Designing a nanobody against an HTH HARE-type domain

The target, an HTH HARE-type domain-containing protein from Mycoplasmatota, possibly just one domain of it: MKTMLDLAIEFLSENKDQDYEFDQIFNHVEENLKSSWEANFVSDRNNYEQVRTKKLGELYRLLTVDGSFIRTHEGLWQLNQQKFN

The starting nanobody: QVQLQESGGGLVQAGGSLRLSCAASGSKRFIVLMGWYRQAPGKEREFVAGILFFGSTNYADSVKGRFTISRDNAKNTVYLQMNSLKPEDTAVYYCAVGYDAPGAEVTTKESEYHYWGQGTQVTVSS

A model of the two together, with the target as the first chain:
């Protein structure tokens, strides 16, 4: 199963000459992992919106600390091309 | 260019409550960080509260337990519920927004907030 990291890299790699908003990256990740999140984390006490909110924070932290990503001055995201030479 | 529209300020007696709102419009960039600062007459502007788009918050010690920050991401709007107001809370309250939160933390550094509202007056009478 692909991780959030795998999916974020995949999304940006397919469009490497473009910069994207955080939520565009998250939508791609969510599209691929929603069924897994529903199966593994949604419960009577933890609805999907609560799970989604935690996943938003997890992805944001990942993008800010992982060397695969660069945040532009305008607040958009792209791959760190130096890491993928 | 981002425009910030604050509302909800006014005059209230000590012990009372007010709710401030600030709607952000005109941004093509994702707003990661929203917050409130305040400036009393003759004092430096100070951090009050901040919130990230995924719900993490930070509060100044002087308002913890009395103030609650929240946001509605669909409306790009931040709220400050102010309870148990004291005369010391009298100030102009400024809404501010930022496009980054390194380490996913709510910063108190003014330089990390890129756009600022005009401010709304809150006056707490004894």
């Amino acid at each position: 199963m692909k991780t959030m990291l795998d999916l974020a890299i995949e999304f940006l790699s397919e469009n490497k000459d473009q910069d994207y908003e955080f939520d565009q990256i998250f939508n791609h990740v969510e599209e691929n992992l929603k069924s897994s999140w529903e199966a593994n984390f949604v419960s009577d006490r933890n609805n999907y919106e609560q799970v989604r909110t935690k996943k938003l924070g997890e992805l944001y932290r990942l993008l800010t600390v992982d060397g695969s990503f660069i945040r532009t001055h305008e607040g958009l995201w792209q791959l760190n091309q130096q890491k993928f030479n | 260019q981002v425009q910030l529209q604050e509302s909800g300020g006014g005059l209230v007696q000590a012990g009372g409550s007010l709710r401030l709102s600030c709607a952000a419009s005109g941004s093509k960039r994702f707003i990661v960080l929203m917050g409130w600062y305040r400036q009393a007459p003759g004092k430096e502007r100070e951090f009050v509260a901040g919130i990230l788009f995924f719900g993490s918050t930070n509060y100044a010690d002087s308002v913890k337990g009395r103030f609650t920050i929240s946001r509605d991401n669909a409306k790009n709007t931040v709220y400050l519920q102010m309870n148990s107001l004291k005369p010391e809370d009298t100030a102009v309250y400024y809404c501010a927004v930022g496009y980054d939160a390194p380490g996913a933390e709510v910063t108190t550094k003014e330089s990390e907030y890129h756009y600022w509202g005009q401010g709304t007056q809150v006056t707490v009478s004894s």

The site on the target combines helical residues (including Phe22, Thr53, Leu56, Gly57, Tyr60 and Arg61), strand residues such as Arg71 and Gly75, and nearby loops. At the start, the nanobody's Val32 (CDR1) and Phe53 and Phe54 (CDR2) surround the target's Tyr60, while its Asp100 (CDR3) forms a salt bridge with the target's Arg71. Numbering is sequential along each chain, not by an antibody scheme, and every replacement is in the nanobody. All structures, and all gains, losses and ties, are computed estimates rather than measurements.

1. Q: What does valine in place of Ala104 do? A: Predicted binding stays about the same. In CDR3, alanine rests against the target's Arg61, and valine also reaches Tyr60. The extra contact brings no clear benefit, so alanine stays.

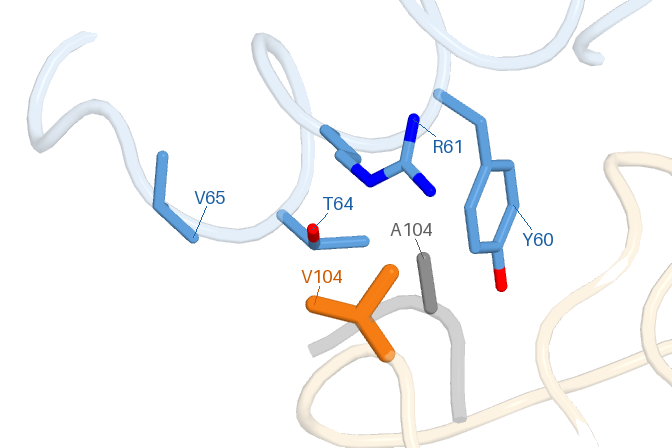
Valine in place of Ala104 near the target's Tyr60 and Arg61, with the old side chain gray, the new one orange and target residues blue. Each close-up shows one of several predicted models, with close polar atoms joined by dashes; the text follows the consensus of the predictions, so the two can differ.

2. Q: How does histidine fare in place of Phe54? A: The variant is predicted to bind worse. Phenylalanine lies against the target's Gly57 and Tyr60, whereas the histidine variant cannot be placed reliably. A smaller, more polar ring may cover this helix surface poorly.

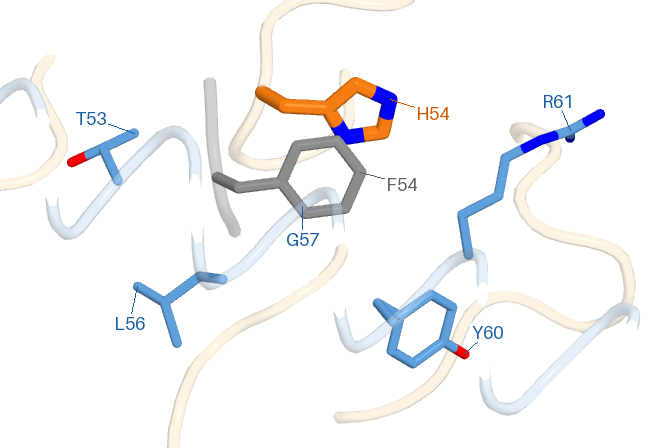
Histidine in place of Phe54, near the target's Gly57 and Tyr60.

3. Q: What about glutamine in place of Phe54? A: Predicted binding is worse, and the arrangement of the complex is uncertain. A flexible amide is probably a poor substitute for a flat, nonpolar face over the target's Gly57, which has no side chain.

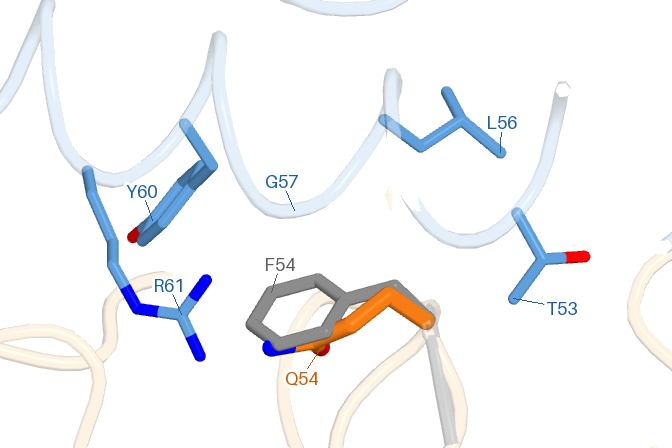
Glutamine in place of Phe54, laid onto the earlier pose, near the target's Gly57 and Tyr60.

4. Q: What follows from tyrosine in place of Val32, serine in place of Phe53 and serine in place of Asp100? A: This variant is predicted to bind worse and has no dependable pose. All three original residues contact the target's Tyr60; Phe53 also meets its Phe22 and Leu56, and Asp100 its Arg71. Crowding, lost hydrophobic contact or lost charge could each contribute.

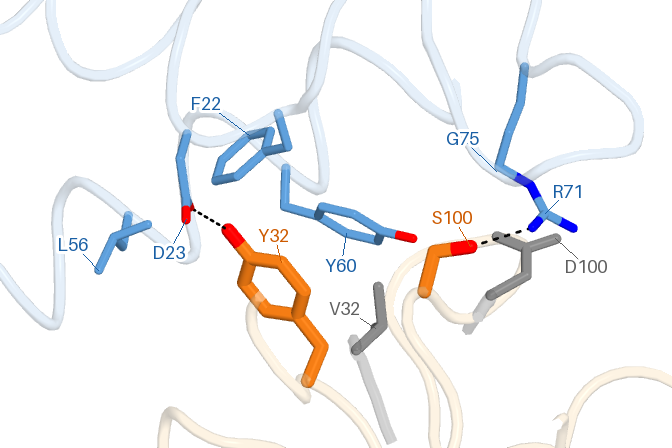
Serine in place of Asp100 and tyrosine in place of Val32, with the target's Phe22, Tyr60 and Arg71.

5. Q: Does glutamine in place of Gly103 matter? A: Predicted binding hardly changes. This CDR3 glycine grazes the target's Thr64, and glutamine only brushes its Arg61. The position seems peripheral, and glycine stays.

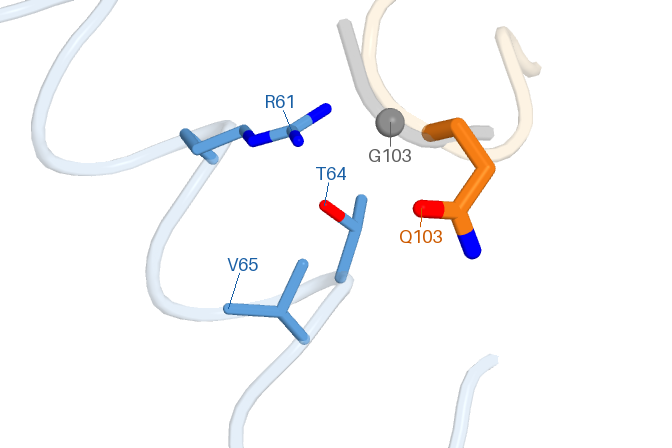
Glutamine in place of Gly103, near the target's Arg61 and Thr64.

6. Q: What does alanine in place of Gly98 bring? A: The variant is predicted to bind better and becomes the best design so far. Neither residue keeps contact with the target, but the nanobody's Ala104 now meets the target's Tyr60. Alanine restricts the backbone more than glycine, so it may steady the base of CDR3.

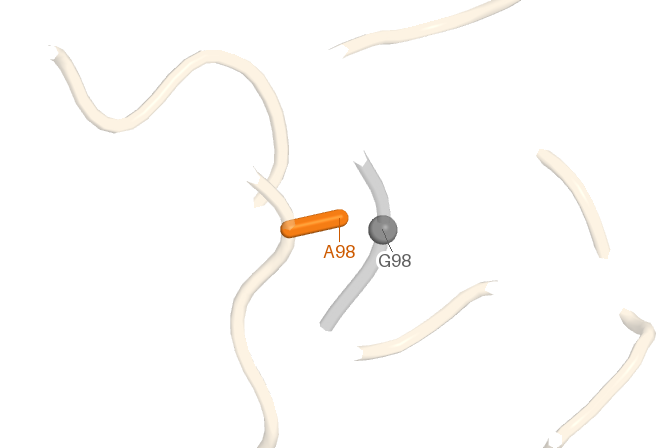
Alanine in place of Gly98, with no target residue close enough to draw.

7. Q: How about aspartate in place of His114? A: Binding is predicted to be worse. Neither side chain holds the target, so the effect looks indirect. CDR3 gains hydrogen bonds to the target's Tyr60 and Thr64, but in CDR1, Arg29 loses a salt bridge to the target's Glu21 and Phe30 leaves its Phe22. Those losses may outweigh the gains.

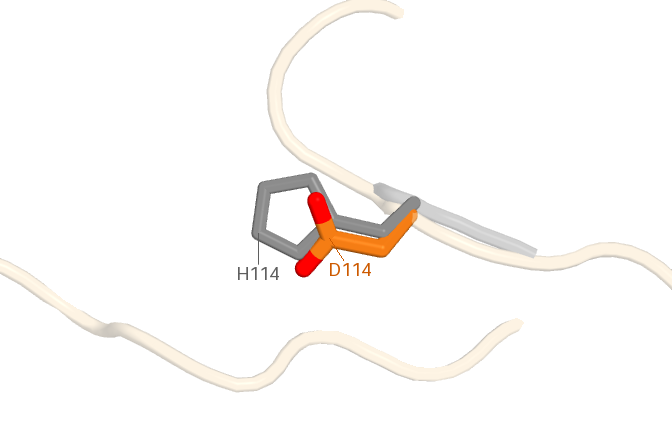
Aspartate in place of His114, with the old binder laid onto the new pose and no target residue close enough to draw.

8. Q: What happens with tyrosine in place of both Phe30 and Phe54, plus threonine in place of Asp100? A: The variant is predicted to bind far worse, with no trustworthy placement. Beforehand, Phe30 contacts the target's Phe22 and Asp23, Phe54 its Gly57, Tyr60 and Arg61, and Asp100 its Arg71 and Gly75. Added hydroxyls or the missing salt bridge could be responsible, but their effects cannot be separated.

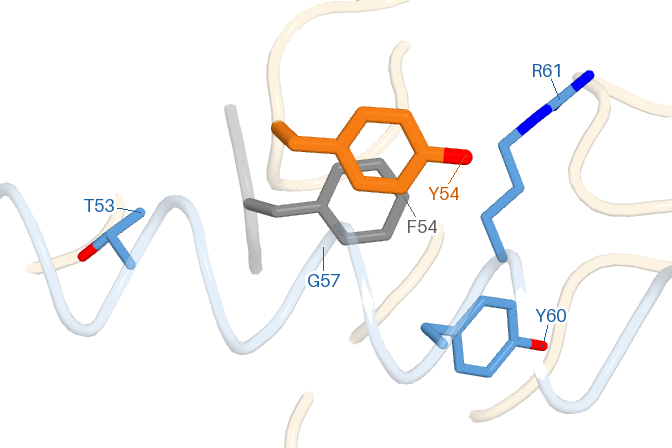
Tyrosine in place of Phe54, near the target's Gly57, Tyr60 and Arg61.

9. Q: What comes of isoleucine in place of Val32, alanine in place of Pro102 and proline in place of Ala104? A: Predicted binding is worse, and the pose is unresolved. Val32 and Ala104 originally touch the target's Tyr60, while Pro102 skims its Arg71. Moving a proline could reshape CDR3, though the bulkier isoleucine may also matter.

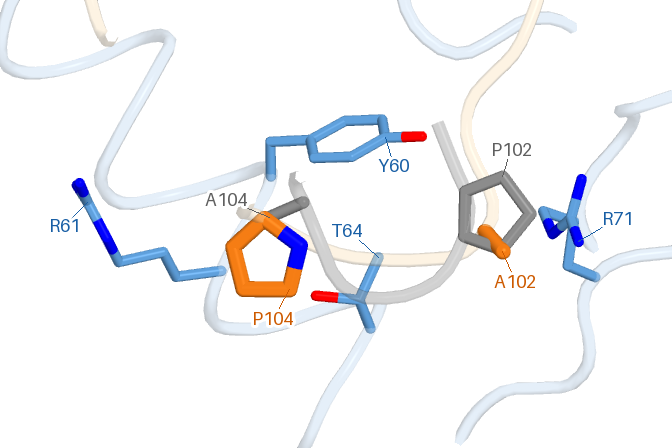
Proline in place of Ala104 and alanine in place of Pro102, with the target's Tyr60, Arg61 and Arg71.

10. Q: How does leucine do in place of Phe54? A: It is predicted to bind worse. Leucine keeps contact with the target's Arg61 but loses Gly57 and Tyr60. The nanobody shifts, its Phe30 reaching the target's Leu56 and Tyr60 as its Arg29 releases Glu21 and Glu74. Hydrophobicity alone seems insufficient here.

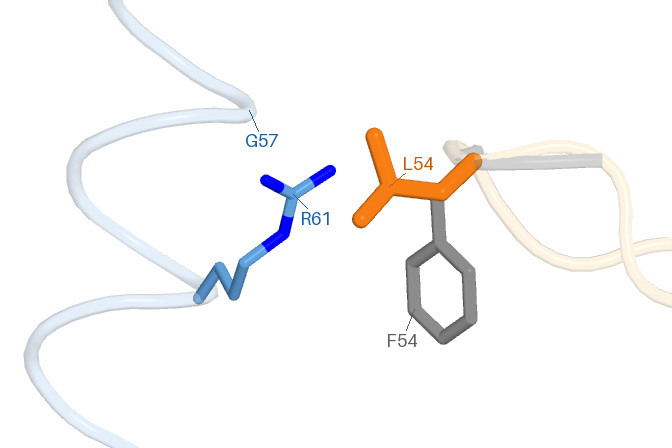
Leucine in place of Phe54, with the old binder laid onto the new pose, near the target's Gly57 and Arg61.

11. Q: And asparagine in place of Phe54? A: This variant is predicted to bind far worse, and its position on the target is unclear. A short, polar side chain presumably cannot span the target's Gly57, Tyr60 and Arg61 as the ring does.

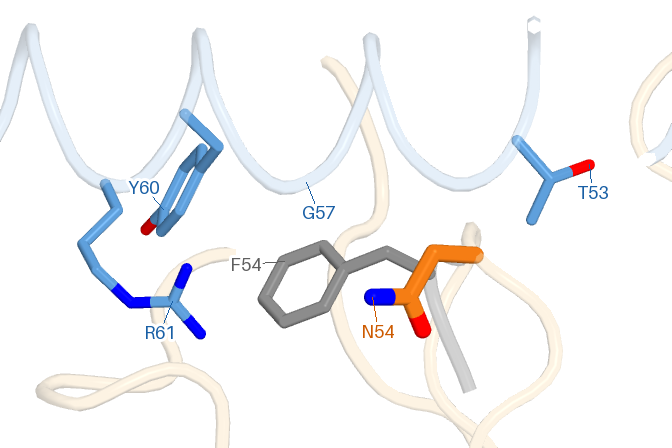
Asparagine in place of Phe54, near the target's Gly57, Tyr60 and Arg61.

12. Q: What does valine in place of Phe54 give? A: Predicted binding is far worse, with no reliable model of the complex. Valine is nonpolar but short and branched, and probably lacks the ring's reach toward the target's Tyr60. Phenylalanine stays.

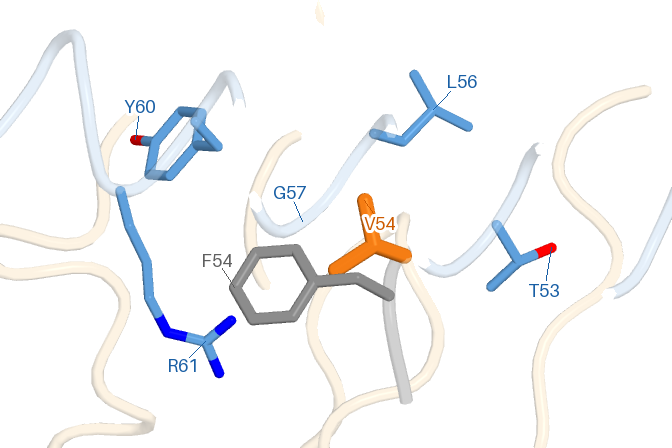
Valine in place of Phe54, near the target's Leu56, Gly57 and Tyr60.

13. Q: What is the effect of threonine in place of Lys28? A: The variant is predicted to bind far better and is now the best design so far. Lysine has no lasting target contact, and threonine only grazes the target's Glu21. These contacts do not explain so large a gain; a change in CDR1's preferred shape is one possibility.

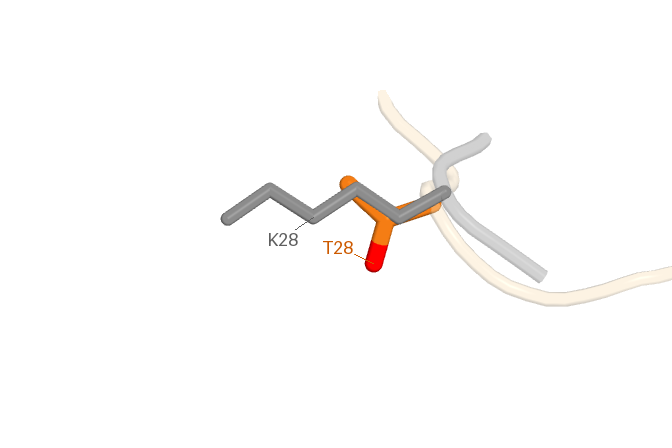
Threonine in place of Lys28, with no target residue close enough to draw.

14. Q: How does isoleucine fare in place of Asp100? A: It is predicted to bind far worse, leaving the pose in doubt. By now the aspartate contacts only the target's Gly75, so a broken salt bridge is not an evident explanation. The cause is unclear.

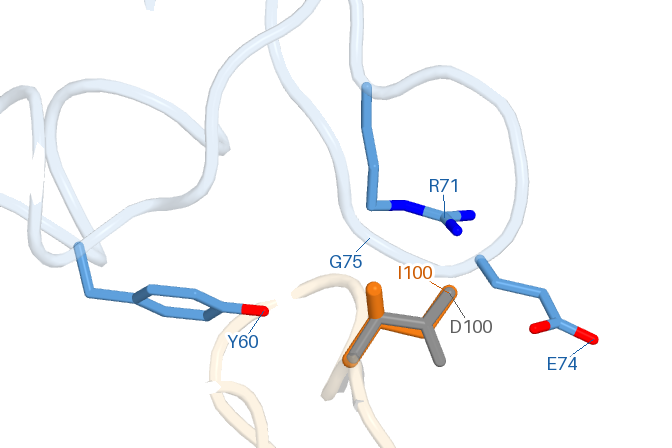
Isoleucine in place of Asp100, laid onto the earlier pose, near the target's Arg71 and Gly75.

15. Q: What if isoleucine in place of Asp100 comes with leucine in place of Gly55 and lysine in place of Asn58? A: The combination is predicted to bind better, and all three carry forward. Ile100 lies along the target's Arg71, His73, Glu74 and Gly75. In CDR2, Leu55 reaches the target's Thr53, where glycine made no steady contact, while position 58 stays clear of the target. The nanobody's Ala101 gains contact with the target's Tyr60, and its Ser56 loses a hydrogen bond to Arg61. Given isoleucine's result alone, one or both CDR2 replacements apparently make the difference.

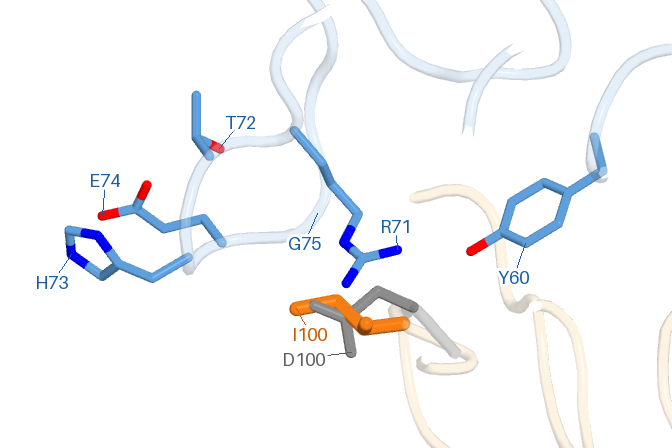
Isoleucine in place of Asp100, beside the target's Arg71, His73, Glu74 and Gly75.

16. Q: What does valine in place of Ser56 do? A: The variant is predicted to bind better, and valine is kept. Serine no longer has a steady target partner, and valine lightly touches the target's Arg61. A nonpolar group may suit that edge, though so faint a contact explains little.

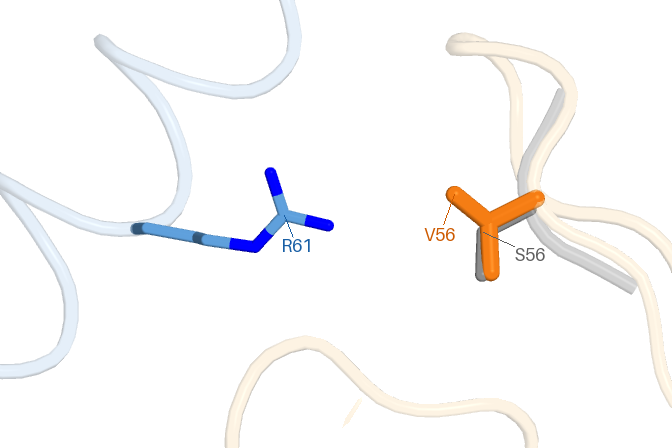
Valine in place of Ser56, near the target's Arg61.

That variant is the best overall, predicted to bind far better than the start, with a confidently modelled interface. It carries Thr28, Leu55, Val56, Lys58, Ala98 and Ile100: QVQLQESGGGLVQAGGSLRLSCAASGSTRFIVLMGWYRQAPGKEREFVAGILFFLVTKYADSVKGRFTISRDNAKNTVYLQMNSLKPEDTAVYYCAVAYIAPGAEVTTKESEYHYWGQGTQVTVSS

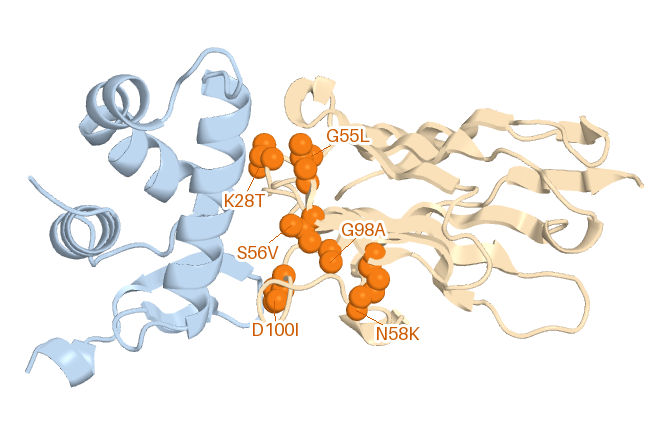
The final complex, with the target pale blue, the nanobody pale orange and side chains that differ from the start as orange spheres.

The predictions favor a nonpolar cradle around the target's Tyr60, built from the nanobody's Val32, Phe53, Phe54, Ala101 and Ala104, with a backbone hydrogen bond from Ala101. Position 54 has the clearest preference, phenylalanine, which lies over the target's Leu56, Gly57 and Tyr60. In CDR1, Phe30 covers the target's Phe22, while Arg29 pairs its positive charge with the target's Glu21 and hydrogen bonds to the backbone of Glu74.

Around this core, the predictions favor threonine at 28, alanine at 98 and valine at 56, despite their scant target contact. Isoleucine at 100 fits along the target's Arg71 to Gly75, but is favored only in the company of Leu55 and Lys58. They argue against polar or aliphatic replacements at 54, aspartate at 114 and the tested combinations that alter several contact residues at once, and they show no benefit from the larger side chains tried at 103 and 104.